User: My target is a nitrogen regulatory protein of the P-II family, and my binder is an antibody Fv. How does the starting design sit on it?

Target: MKKIEAIVLASREKNILDALRKLEIGGLTVIPGKGRGQGPRNVQPGPGRYIEKYNDVVIFYIVVEDSKVDEIVSAIIEASHTGNLGDGKIFISTIDDVIDITTKQKGEKCI

Starting design: VH: QVQLVQSGAEVKKPGASVKVSCKASGYSFLPSRFNWMRQAPGQGLEWMGWIRPILGDSTYADKFQGRVTFTLDTSISTAYMELSRLRSDDTAVYYCARAVYRVSDAQVFYFIWGQGTLVTVSS VL: DVVMTQSPLSLPVTLGQPASISCRSSQSLQVGNGVNLIHWYLQKPGQSPQLLIYLGSNRASGVPDRFSGSGSGTDFTLKISRVEAEDVGVYYCMQNLNFIVTFGQGTKLEIK

In silico complex, binder last:
């Protein structure tokens, strides 16, 4: 089992949701957040200190079987790109186990 | 294994249209970007544009804008390129190619190419 | 559109000798973290193009280490350290900045 965490600009959310809907993914969690991209300086708010501006981002949290990882990663990349190389990262990690809170069953069948 | 199989060679008259098919297998269809290229006899490769199944949009190279149309049939995993108002200088081998991302291969971008379709435009 | 200019267009080489192909783009192909969006393909006679080098300097799987890519920004080079008979064909550089693809004119490598 793999966990996919895609951190992208909030402006990309709709296209990625549409793409993932077409793939009929079962469990999907979307988490709003703030993130710092590479690059531009920020306006200093006062003497002796500045505060970097953070971008509005969303995190797509998806747990899937290993065989679906390439399909989902490809779909997120294709949906998030609008003519420039997009800002964002996709993190892929192994999930050891899953437990259904209602049934208390565990393993890959729970996802 | 991933494969792209294109339709067979065609002979057309000037002013006609041609529709080339590109059937994909061995990989999911929706998350692919399909590119179309052509190569006139003894000439270099020329990009015609792409179609993106996951969003249903296309981009056409300026040279072909208004004459080329890309379409899809997702039920049979097939991409199509239609070129209209054919001229003798449209005689070429037409290629489809799909871009895929593979986490296990550590490659960011590569094309898998179809075998090519010869289109001959002659009076 | 990004224009890709290859030189030479014809490259006769003696077996076992080095070969070098240059590619120049009309605008920088460098994107974040110093990555260059340029790729090299070989089209052997009667075949579809095959990937040799991606992202400027990375060899594709199964490509011999006598092939190398270098350069940055607008100037790029493909080198073959020792040309073999199987290296005959037409070499293309390709850029895909913003998913718009253009190819160089091609370099025909032949054995003298």
């Amino acid at each position: 089992m793999k966990k996919i965490e895609a951190i992208v600009l909030a402006s990309r959310e709709k296209n990625i949701l549409d793409a993932l809907r077409k793939l009929e993914i079962g469990g999907l969690t979307v988490i709003p957040g703030k993130g710092r991209g590479q690059g531009p300086r920020n306006v200093q708010p006062g003497p002796g200190r500045y505060i970097e501006k953070y971008n509005d981002v969303v995190i797509f949290y998806i747990v899937v079987e290993d065989s679906k990882v390439d399909e989902i990663v490809s779909a997120i990349i294709e949906a998030s790109h609008t003519g420039n190389l997009g800002d964002g990262k996709i993190f892929i990690s192994t999930i050891d186990d899953v437990i259904d809170i209602t049934t208390k069953q565990k393993g890959e069948k729970c996802i | 294994q991933v494969q792209l199989v294109q339709s067979g060679a065609e002979v057309k008259k000037p002013g006609a249209s041609v529709k080339v098919s590109c059937k994909a297998s061995g990989y999911s269809f929706l998350p692919s970007r399909f590119n179309w290229m052509r190569q006139a006899p003894g000439q270099g490769l020329e990009w015609m544009g792409w179609i993106r199944p996951i969003l249903g949009d296309s981009t056409y190279a300026d040279k072909f804008q208004g004459r080329v149309t890309f379409t899809l049939d997702t039920s049979i995993s097939t991409a199509y390129m239609e070129l209209s108002r054919l001229r003798s200088d449209d005689t070429a081998v037409y290629y489809c190619a799909r871009a895929v991302y593979r986490v296990s291969d550590a490659q960011v971008f590569y094309f898998i190419w179809g075998q090519g379709t010869l289109v001959t435009v002659s009076s | 559109d990004v224009v890709m200019t290859q030189s030479p267009l014809s490259l006769p080489v003696t077996l076992g000798q080095p070969a070098s192909i240059s590619c120049r783009s009309s605008q920088s192909l460098q994107v974040g973290n110093g990555v260059n969006l340029i790729h090299w393909y070989l089209q052997k006679p009667g075949q579809s193009p095959q990937l040799l080098i991606y992202l400027g300097s990375n060899r594709a799987s199964g490509v011999p280490d006598r092939f190398s890519g270098s350069g940055s920004g607008t100037d790029f080079t493909l080198k073959i350290s020792r040309v073999e008979a199987e290296d005959v064909g037409v070499y293309y550089c390709m850029q895909n900045l913003n998913f718009i693809v253009t190819f160089g004119q091609g370099t025909k490598l032949e054995i003298k």

Model: With each chain numbered sequentially, the heavy chain covers two target helices. Its CDR-H1 lies along target Asp70 to Glu78, CDR-H2 reaches across to Asn15, Ala19 and Lys22, and CDR-H3 rests against Val73, Ser74, Ile77 and Ile92. The light chain meets target loop residues His81 and Leu85. All structures and binding effects here are computed, and none has been checked by experiment.

User: Heavy Ser28 hydrogen-bonds to target Glu71, and heavy Leu55 rests on target Asn15 and Ala79. Should I expect serine 28 to isoleucine with leucine 55 to valine to change binding?

Model: Yes, much for the worse in the prediction. No reliable pose emerges, but isoleucine cannot make serine's side-chain bond, and valine may not reach as far as leucine.

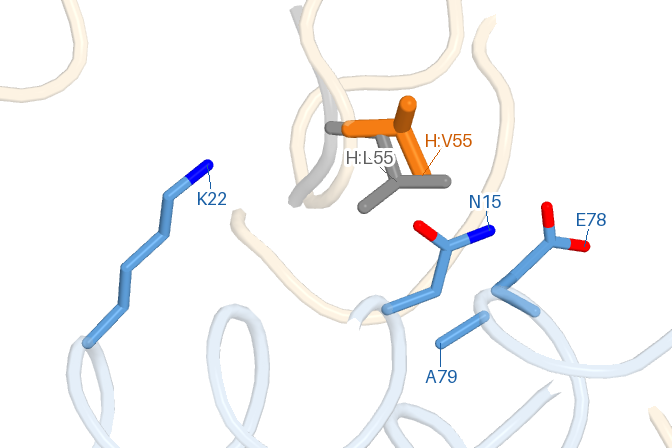
Heavy leucine 55 to valine near target Asn15, Lys22, Glu78 and Ala79, with the old side chain gray, the new one orange and target residues blue. Here and below, any dashes link polar atoms that lie close in one sampled model; the text follows the consensus of the predictions, so the two can differ.

User: Heavy Arg52 bonds to the backbone of target Glu78, and light Asn33 grazes target Gln38. Does arginine 52 to aspartate with asparagine 33 to threonine weaken or strengthen the grip?

Model: It greatly weakens the predicted grip, so the start remains the current lead. The variant cannot be placed with confidence. Aspartate may be repelled by target Glu78, though this step does not separate the mutations.

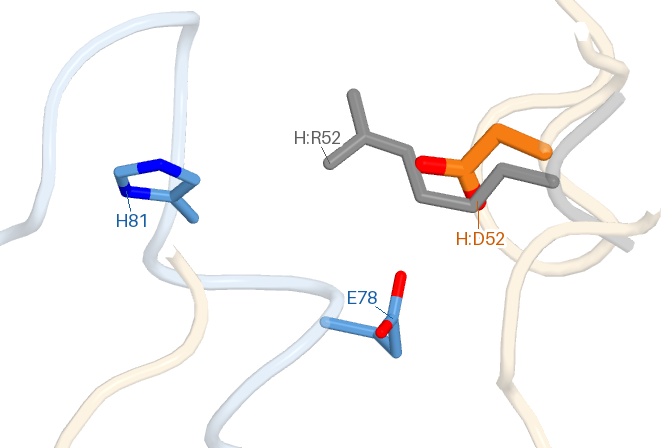
Heavy arginine 52 to aspartate, overlaid on the earlier pose, with target Glu78 and His81.

User: Heavy Pro31 sits against target Glu71, Ser74 and Ala75, while light Asn98 skims target Gly83 and Leu85. Does proline 31 to alanine with asparagine 98 to glycine leave affinity intact?

Model: Predicted affinity actually increases, making this the current lead. The heavy Ala31 backbone bonds to target Ser74, as does heavy Tyr27, and the heavy Arg33 backbone bonds to target Glu78. Proline lacks a backbone NH, so replacing it plausibly lets the loop bond to the helix.

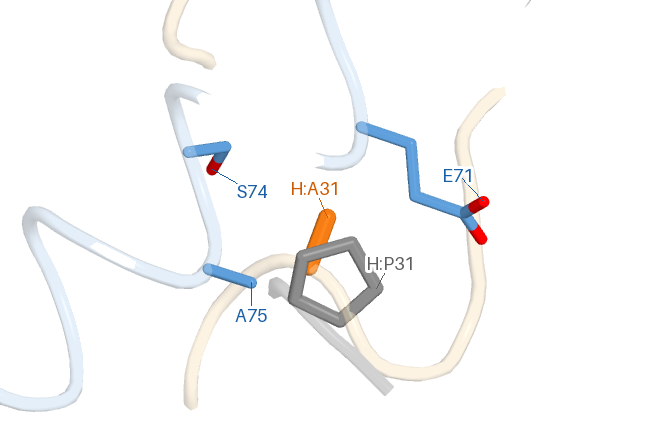
Heavy proline 31 to alanine beside target Glu71, Ser74 and Ala75.

User: Heavy Arg33 also forms a salt bridge with target Glu78, whereas heavy Ala99 has no steady contact. Is the variant with arginine 33 to lysine and alanine 99 to lysine predicted to bind more strongly?

Model: Yes, it is, and both mutations carry forward. Heavy Lys33 keeps the bridge and backbone bond and adds a hydrogen bond to target His81, whose backbone now bonds to heavy Arg52. Lysine may fit this polar cluster better. Heavy Lys99 makes no lasting contact but could contribute indirectly.

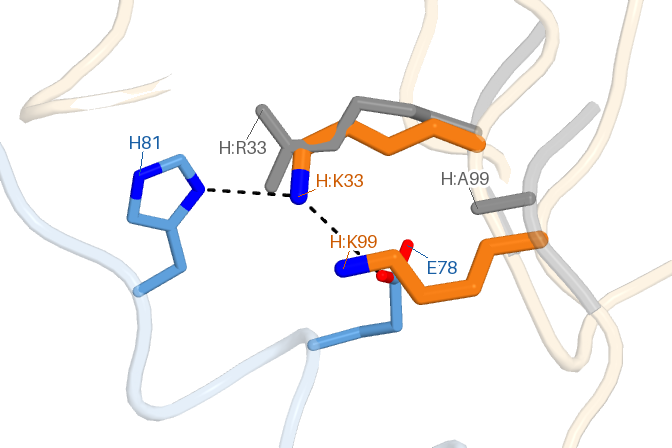
Heavy arginine 33 to lysine and alanine 99 to lysine, with target Glu78 and His81.

User: Heavy Ser32 leans on target Glu78, and heavy Leu55 still meets target Asn15 and Ala79. Would serine 32 to lysine with leucine 55 to phenylalanine improve on the current lead?

Model: No, it is a large predicted setback, without a dependable pose. Both side chains grow, and either may crowd the helices.

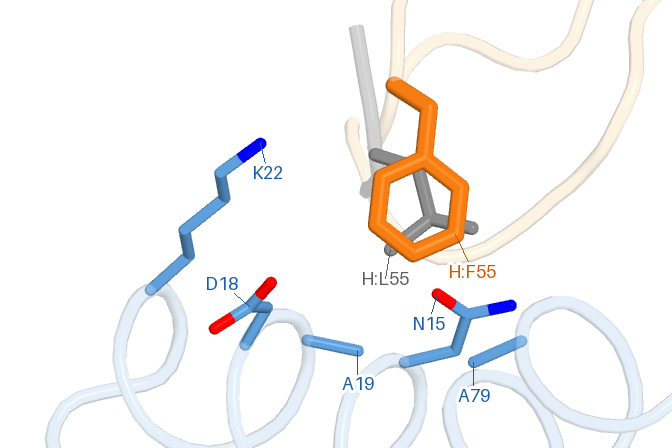
Heavy leucine 55 to phenylalanine among target Asn15, Asp18, Ala19, Lys22 and Ala79.

User: Heavy Arg52 bonds to the backbones of target Glu78 and His81, while light Gly32 has no stable contact. Should I expect arginine 52 to phenylalanine with glycine 32 to asparagine to change binding?

Model: Yes, for the better in the prediction, and this becomes the current lead. Heavy Phe52 lies against target Glu78 and Ala79, and light Asn32 brushes target Leu85. The hydrogen bonds to target His81 disappear, so the ring's nonpolar packing may more than repay them.

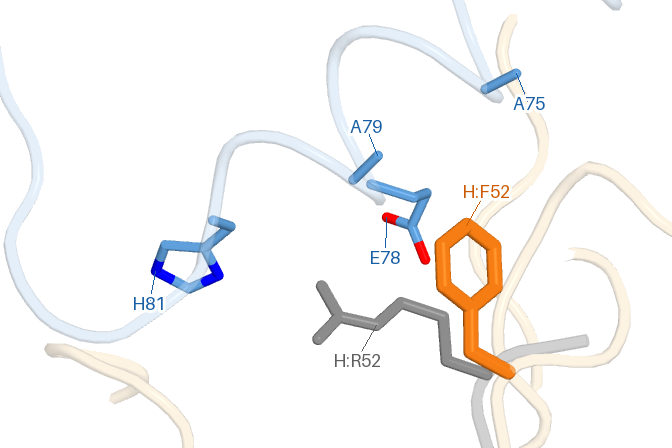
Heavy arginine 52 to phenylalanine near target Ala75, Glu78, Ala79 and His81.

User: With heavy Phe52 seated there, light Asn33 hydrogen-bonds to target Gln38. Does phenylalanine 52 to tyrosine with asparagine 33 to tyrosine leave affinity intact?

Model: No, predicted affinity drops. Heavy Tyr52 adds bonds to the backbones of target Ala75 and Ala79, and light Tyr33 bonds to target Lys89 instead of Gln38. However, heavy Ala31 loses its packing against target Ala75. Accommodating the hydroxyl may cost more than it returns, though either mutation could be responsible.

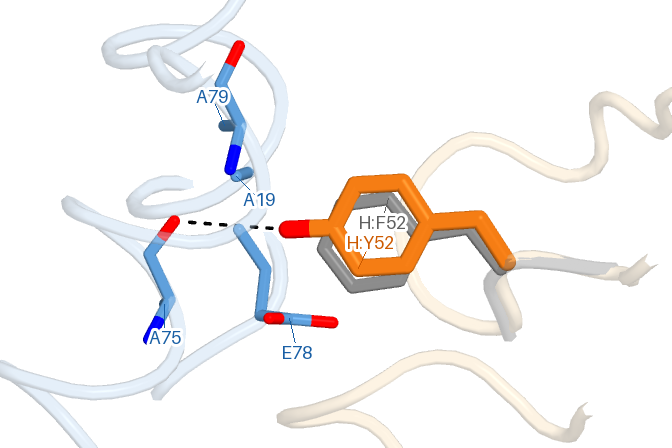
Heavy phenylalanine 52 to tyrosine with target Ala19, Ala75, Glu78 and Ala79.

User: Heavy Leu30 grazes target Lys22, and heavy Ala31 nestles against target Glu71 and Ala75. Is leucine 30 to isoleucine with alanine 31 to glycine predicted to strengthen binding?

Model: No, modelled binding is far weaker. Heavy Ile30 meets target Leu23, and heavy Gly31 makes backbone bonds with target Ser74 and Ala75, so the contacts do not explain the drop. Losing alanine's methyl may leave a gap or loosen the loop.

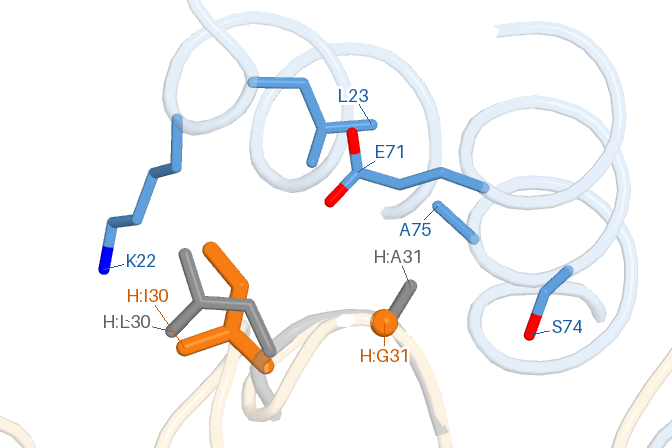
Heavy leucine 30 to isoleucine and alanine 31 to glycine, with target Lys22, Leu23, Glu71, Ser74 and Ala75.

User: Light Asn33 bonds to target Gln38, and light Gly98 skims target His81 and Gly83. Would asparagine 33 to arginine with glycine 98 to asparagine be an improvement?

Model: No, it is predicted to be roughly equal, so the current lead stays. Light Arg33 loses the bond to target Gln38, while light Asn98 gains one to target Asn84. These may cancel, or both may matter little.

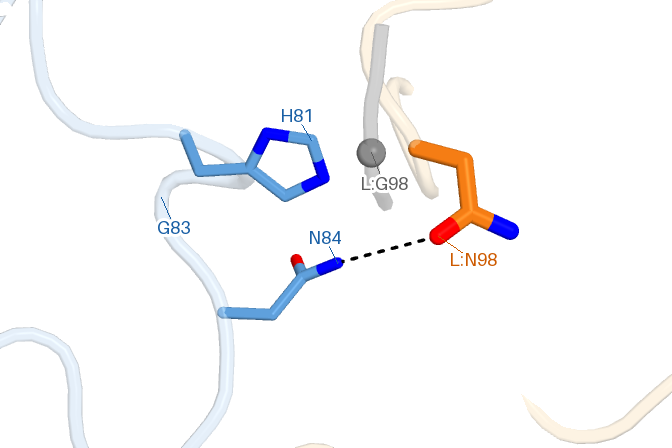
Light glycine 98 to asparagine beside target His81, Gly83 and Asn84.

User: Heavy Phe52 covers target Glu78 and Ala79, and light Asn96 just reaches target His81. Does phenylalanine 52 to tyrosine with asparagine 96 to phenylalanine weaken or strengthen the grip?

Model: It sharply weakens the predicted grip. Heavy Tyr52 makes the same bonds as before, heavy Ala31 again loses target Ala75, and light Phe96 finds no steady contact. Two losses cast suspicion on tyrosine, and the bulky light mutation may also disturb its own loop.

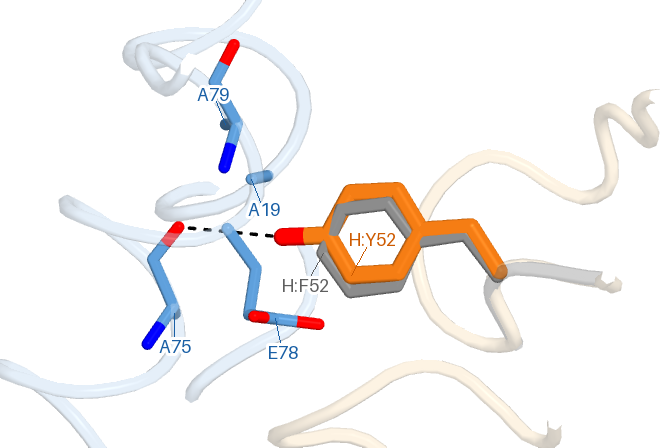
Heavy phenylalanine 52 to tyrosine near target Ala19, Ala75, Glu78 and Ala79.

User: Heavy Ser32 now only brushes target Ser74 and Glu78, and light Phe99 grazes target His81. Should I expect serine 32 to tyrosine with phenylalanine 99 to leucine to change binding?

Model: Yes, the prediction is much worse. Heavy Tyr32 presses on target Ser74, and light Leu99 on target His81. But heavy Tyr27 loses its bond to target Ser74, and heavy Lys33 its hydrogen bonds with target Glu78, suggesting that the ring unseats CDR-H1.

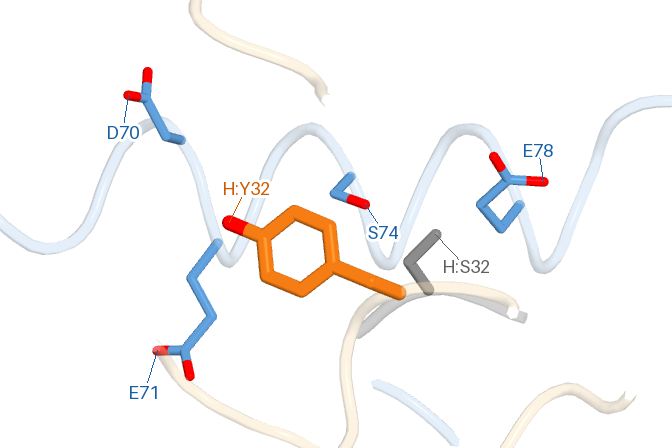
Heavy serine 32 to tyrosine along target Asp70, Glu71, Ser74 and Glu78.

User: Light Leu37 no longer has a steady contact, and light Phe99 still grazes target His81. Does leucine 37 to valine with phenylalanine 99 to aspartate leave affinity intact?

Model: Yes, predicted affinity is about the same, and the current lead stays. Light Val37 remains off the target, and light Asp99 hydrogen-bonds to target His81. That gain may be offset by heavy Lys33 losing its salt bridge.

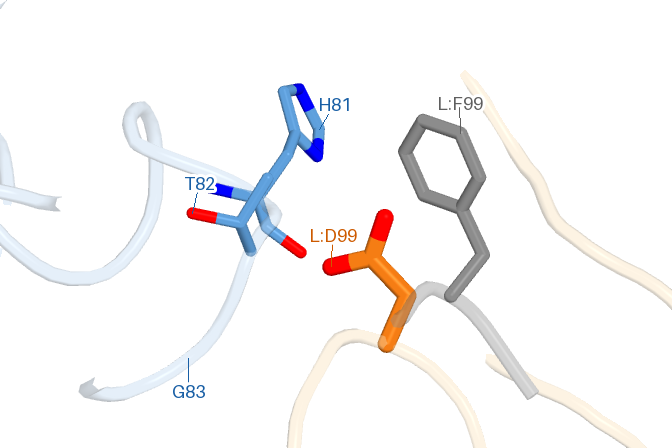
Light phenylalanine 99 to aspartate beside target His81, Thr82 and Gly83.

User: Heavy Ala31 fits against target Glu71 and Ala75, and heavy Leu55 now lies on target Asn15, Asp18 and Ala19. Is alanine 31 to tyrosine with leucine 55 to tyrosine predicted to strengthen binding?

Model: No, computed binding is far weaker, and no trustworthy pose emerges. One or both sites probably lack room for a ring.

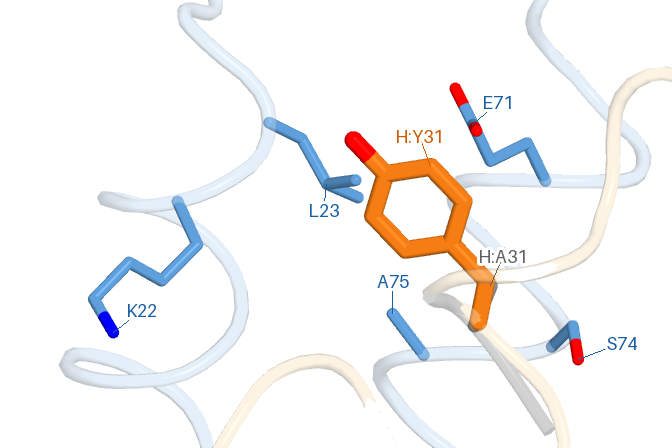
Heavy alanine 31 to tyrosine, overlaid on the earlier pose, with target Lys22, Leu23, Glu71, Ser74 and Ala75.

User: Heavy Ala31 also bonds through its backbone to target Ser74, and heavy Arg102 skims target Asp70. Would alanine 31 to threonine with arginine 102 to proline improve on the current lead?

Model: No, it is predicted to be worse. Heavy Thr31 keeps that bond and reaches target Leu23, but heavy Ser28 loses packing against target Glu71. Heavy Pro102 still only skims target Asp70. Threonine's branch may shift CDR-H1, or proline may strain CDR-H3.

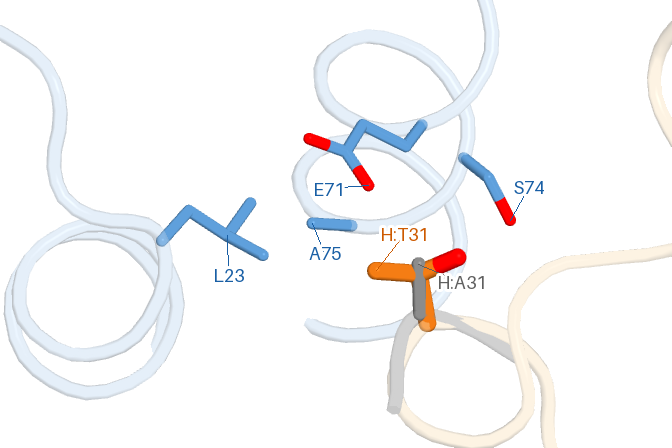
Heavy alanine 31 to threonine among target Leu23, Glu71, Ser74 and Ala75.

User: Which design comes out best?

Model: The lead from the sixth step, which is predicted to bind far better than the start. It carries heavy Ala31, Lys33, Phe52 and Lys99, with light Asn32 and Gly98.

Final design: VH: QVQLVQSGAEVKKPGASVKVSCKASGYSFLASKFNWMRQAPGQGLEWMGWIFPILGDSTYADKFQGRVTFTLDTSISTAYMELSRLRSDDTAVYYCARKVYRVSDAQVFYFIWGQGTLVTVSS VL: DVVMTQSPLSLPVTLGQPASISCRSSQSLQVNNGVNLIHWYLQKPGQSPQLLIYLGSNRASGVPDRFSGSGSGTDFTLKISRVEAEDVGVYYCMQNLGFIVTFGQGTKLEIK

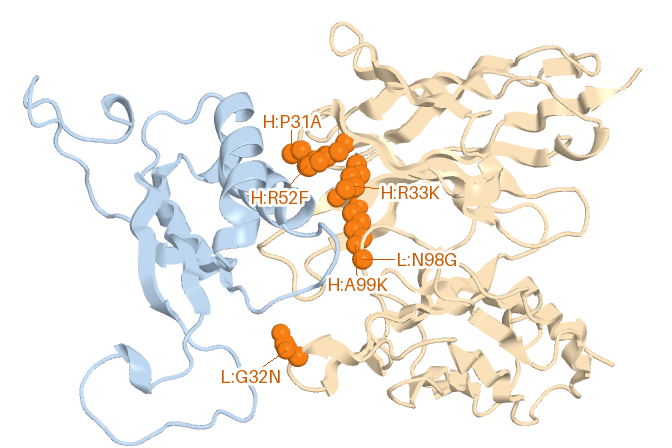
The final complex, with the target pale blue, the binder pale orange and side chains that differ from the start as orange spheres.

User: What does this target want from a binder?

Model: Because the mutations come in pairs, individual preferences are inferences. The predictions favor a heavy chain seated closely on the helices. That means a small alanine at heavy 31 with its backbone free to bond to target Ser74, a positive lysine at heavy 33 for target Glu78, and a nonpolar phenylalanine at heavy 52 over target Glu78 and Ala79.

Around them, heavy Tyr27 and Ser28 supply hydrogen bonds, and aliphatic heavy Ile54 and Leu55 cover the helix around target Ala19. Heavy Tyr101 and Val103, never varied, cover target Ile77, Val73 and Ile92. Light Asn33 bonds to target Gln38, though this edge appears more tolerant of change.

The predictions disfavor variants with glycine or larger residues in place of heavy Ala31, bulk at heavy 32, aspartate or tyrosine at heavy 52, and valine or rings at heavy 55. Extra contacts seem not to pay when they disturb the seating of CDR-H1.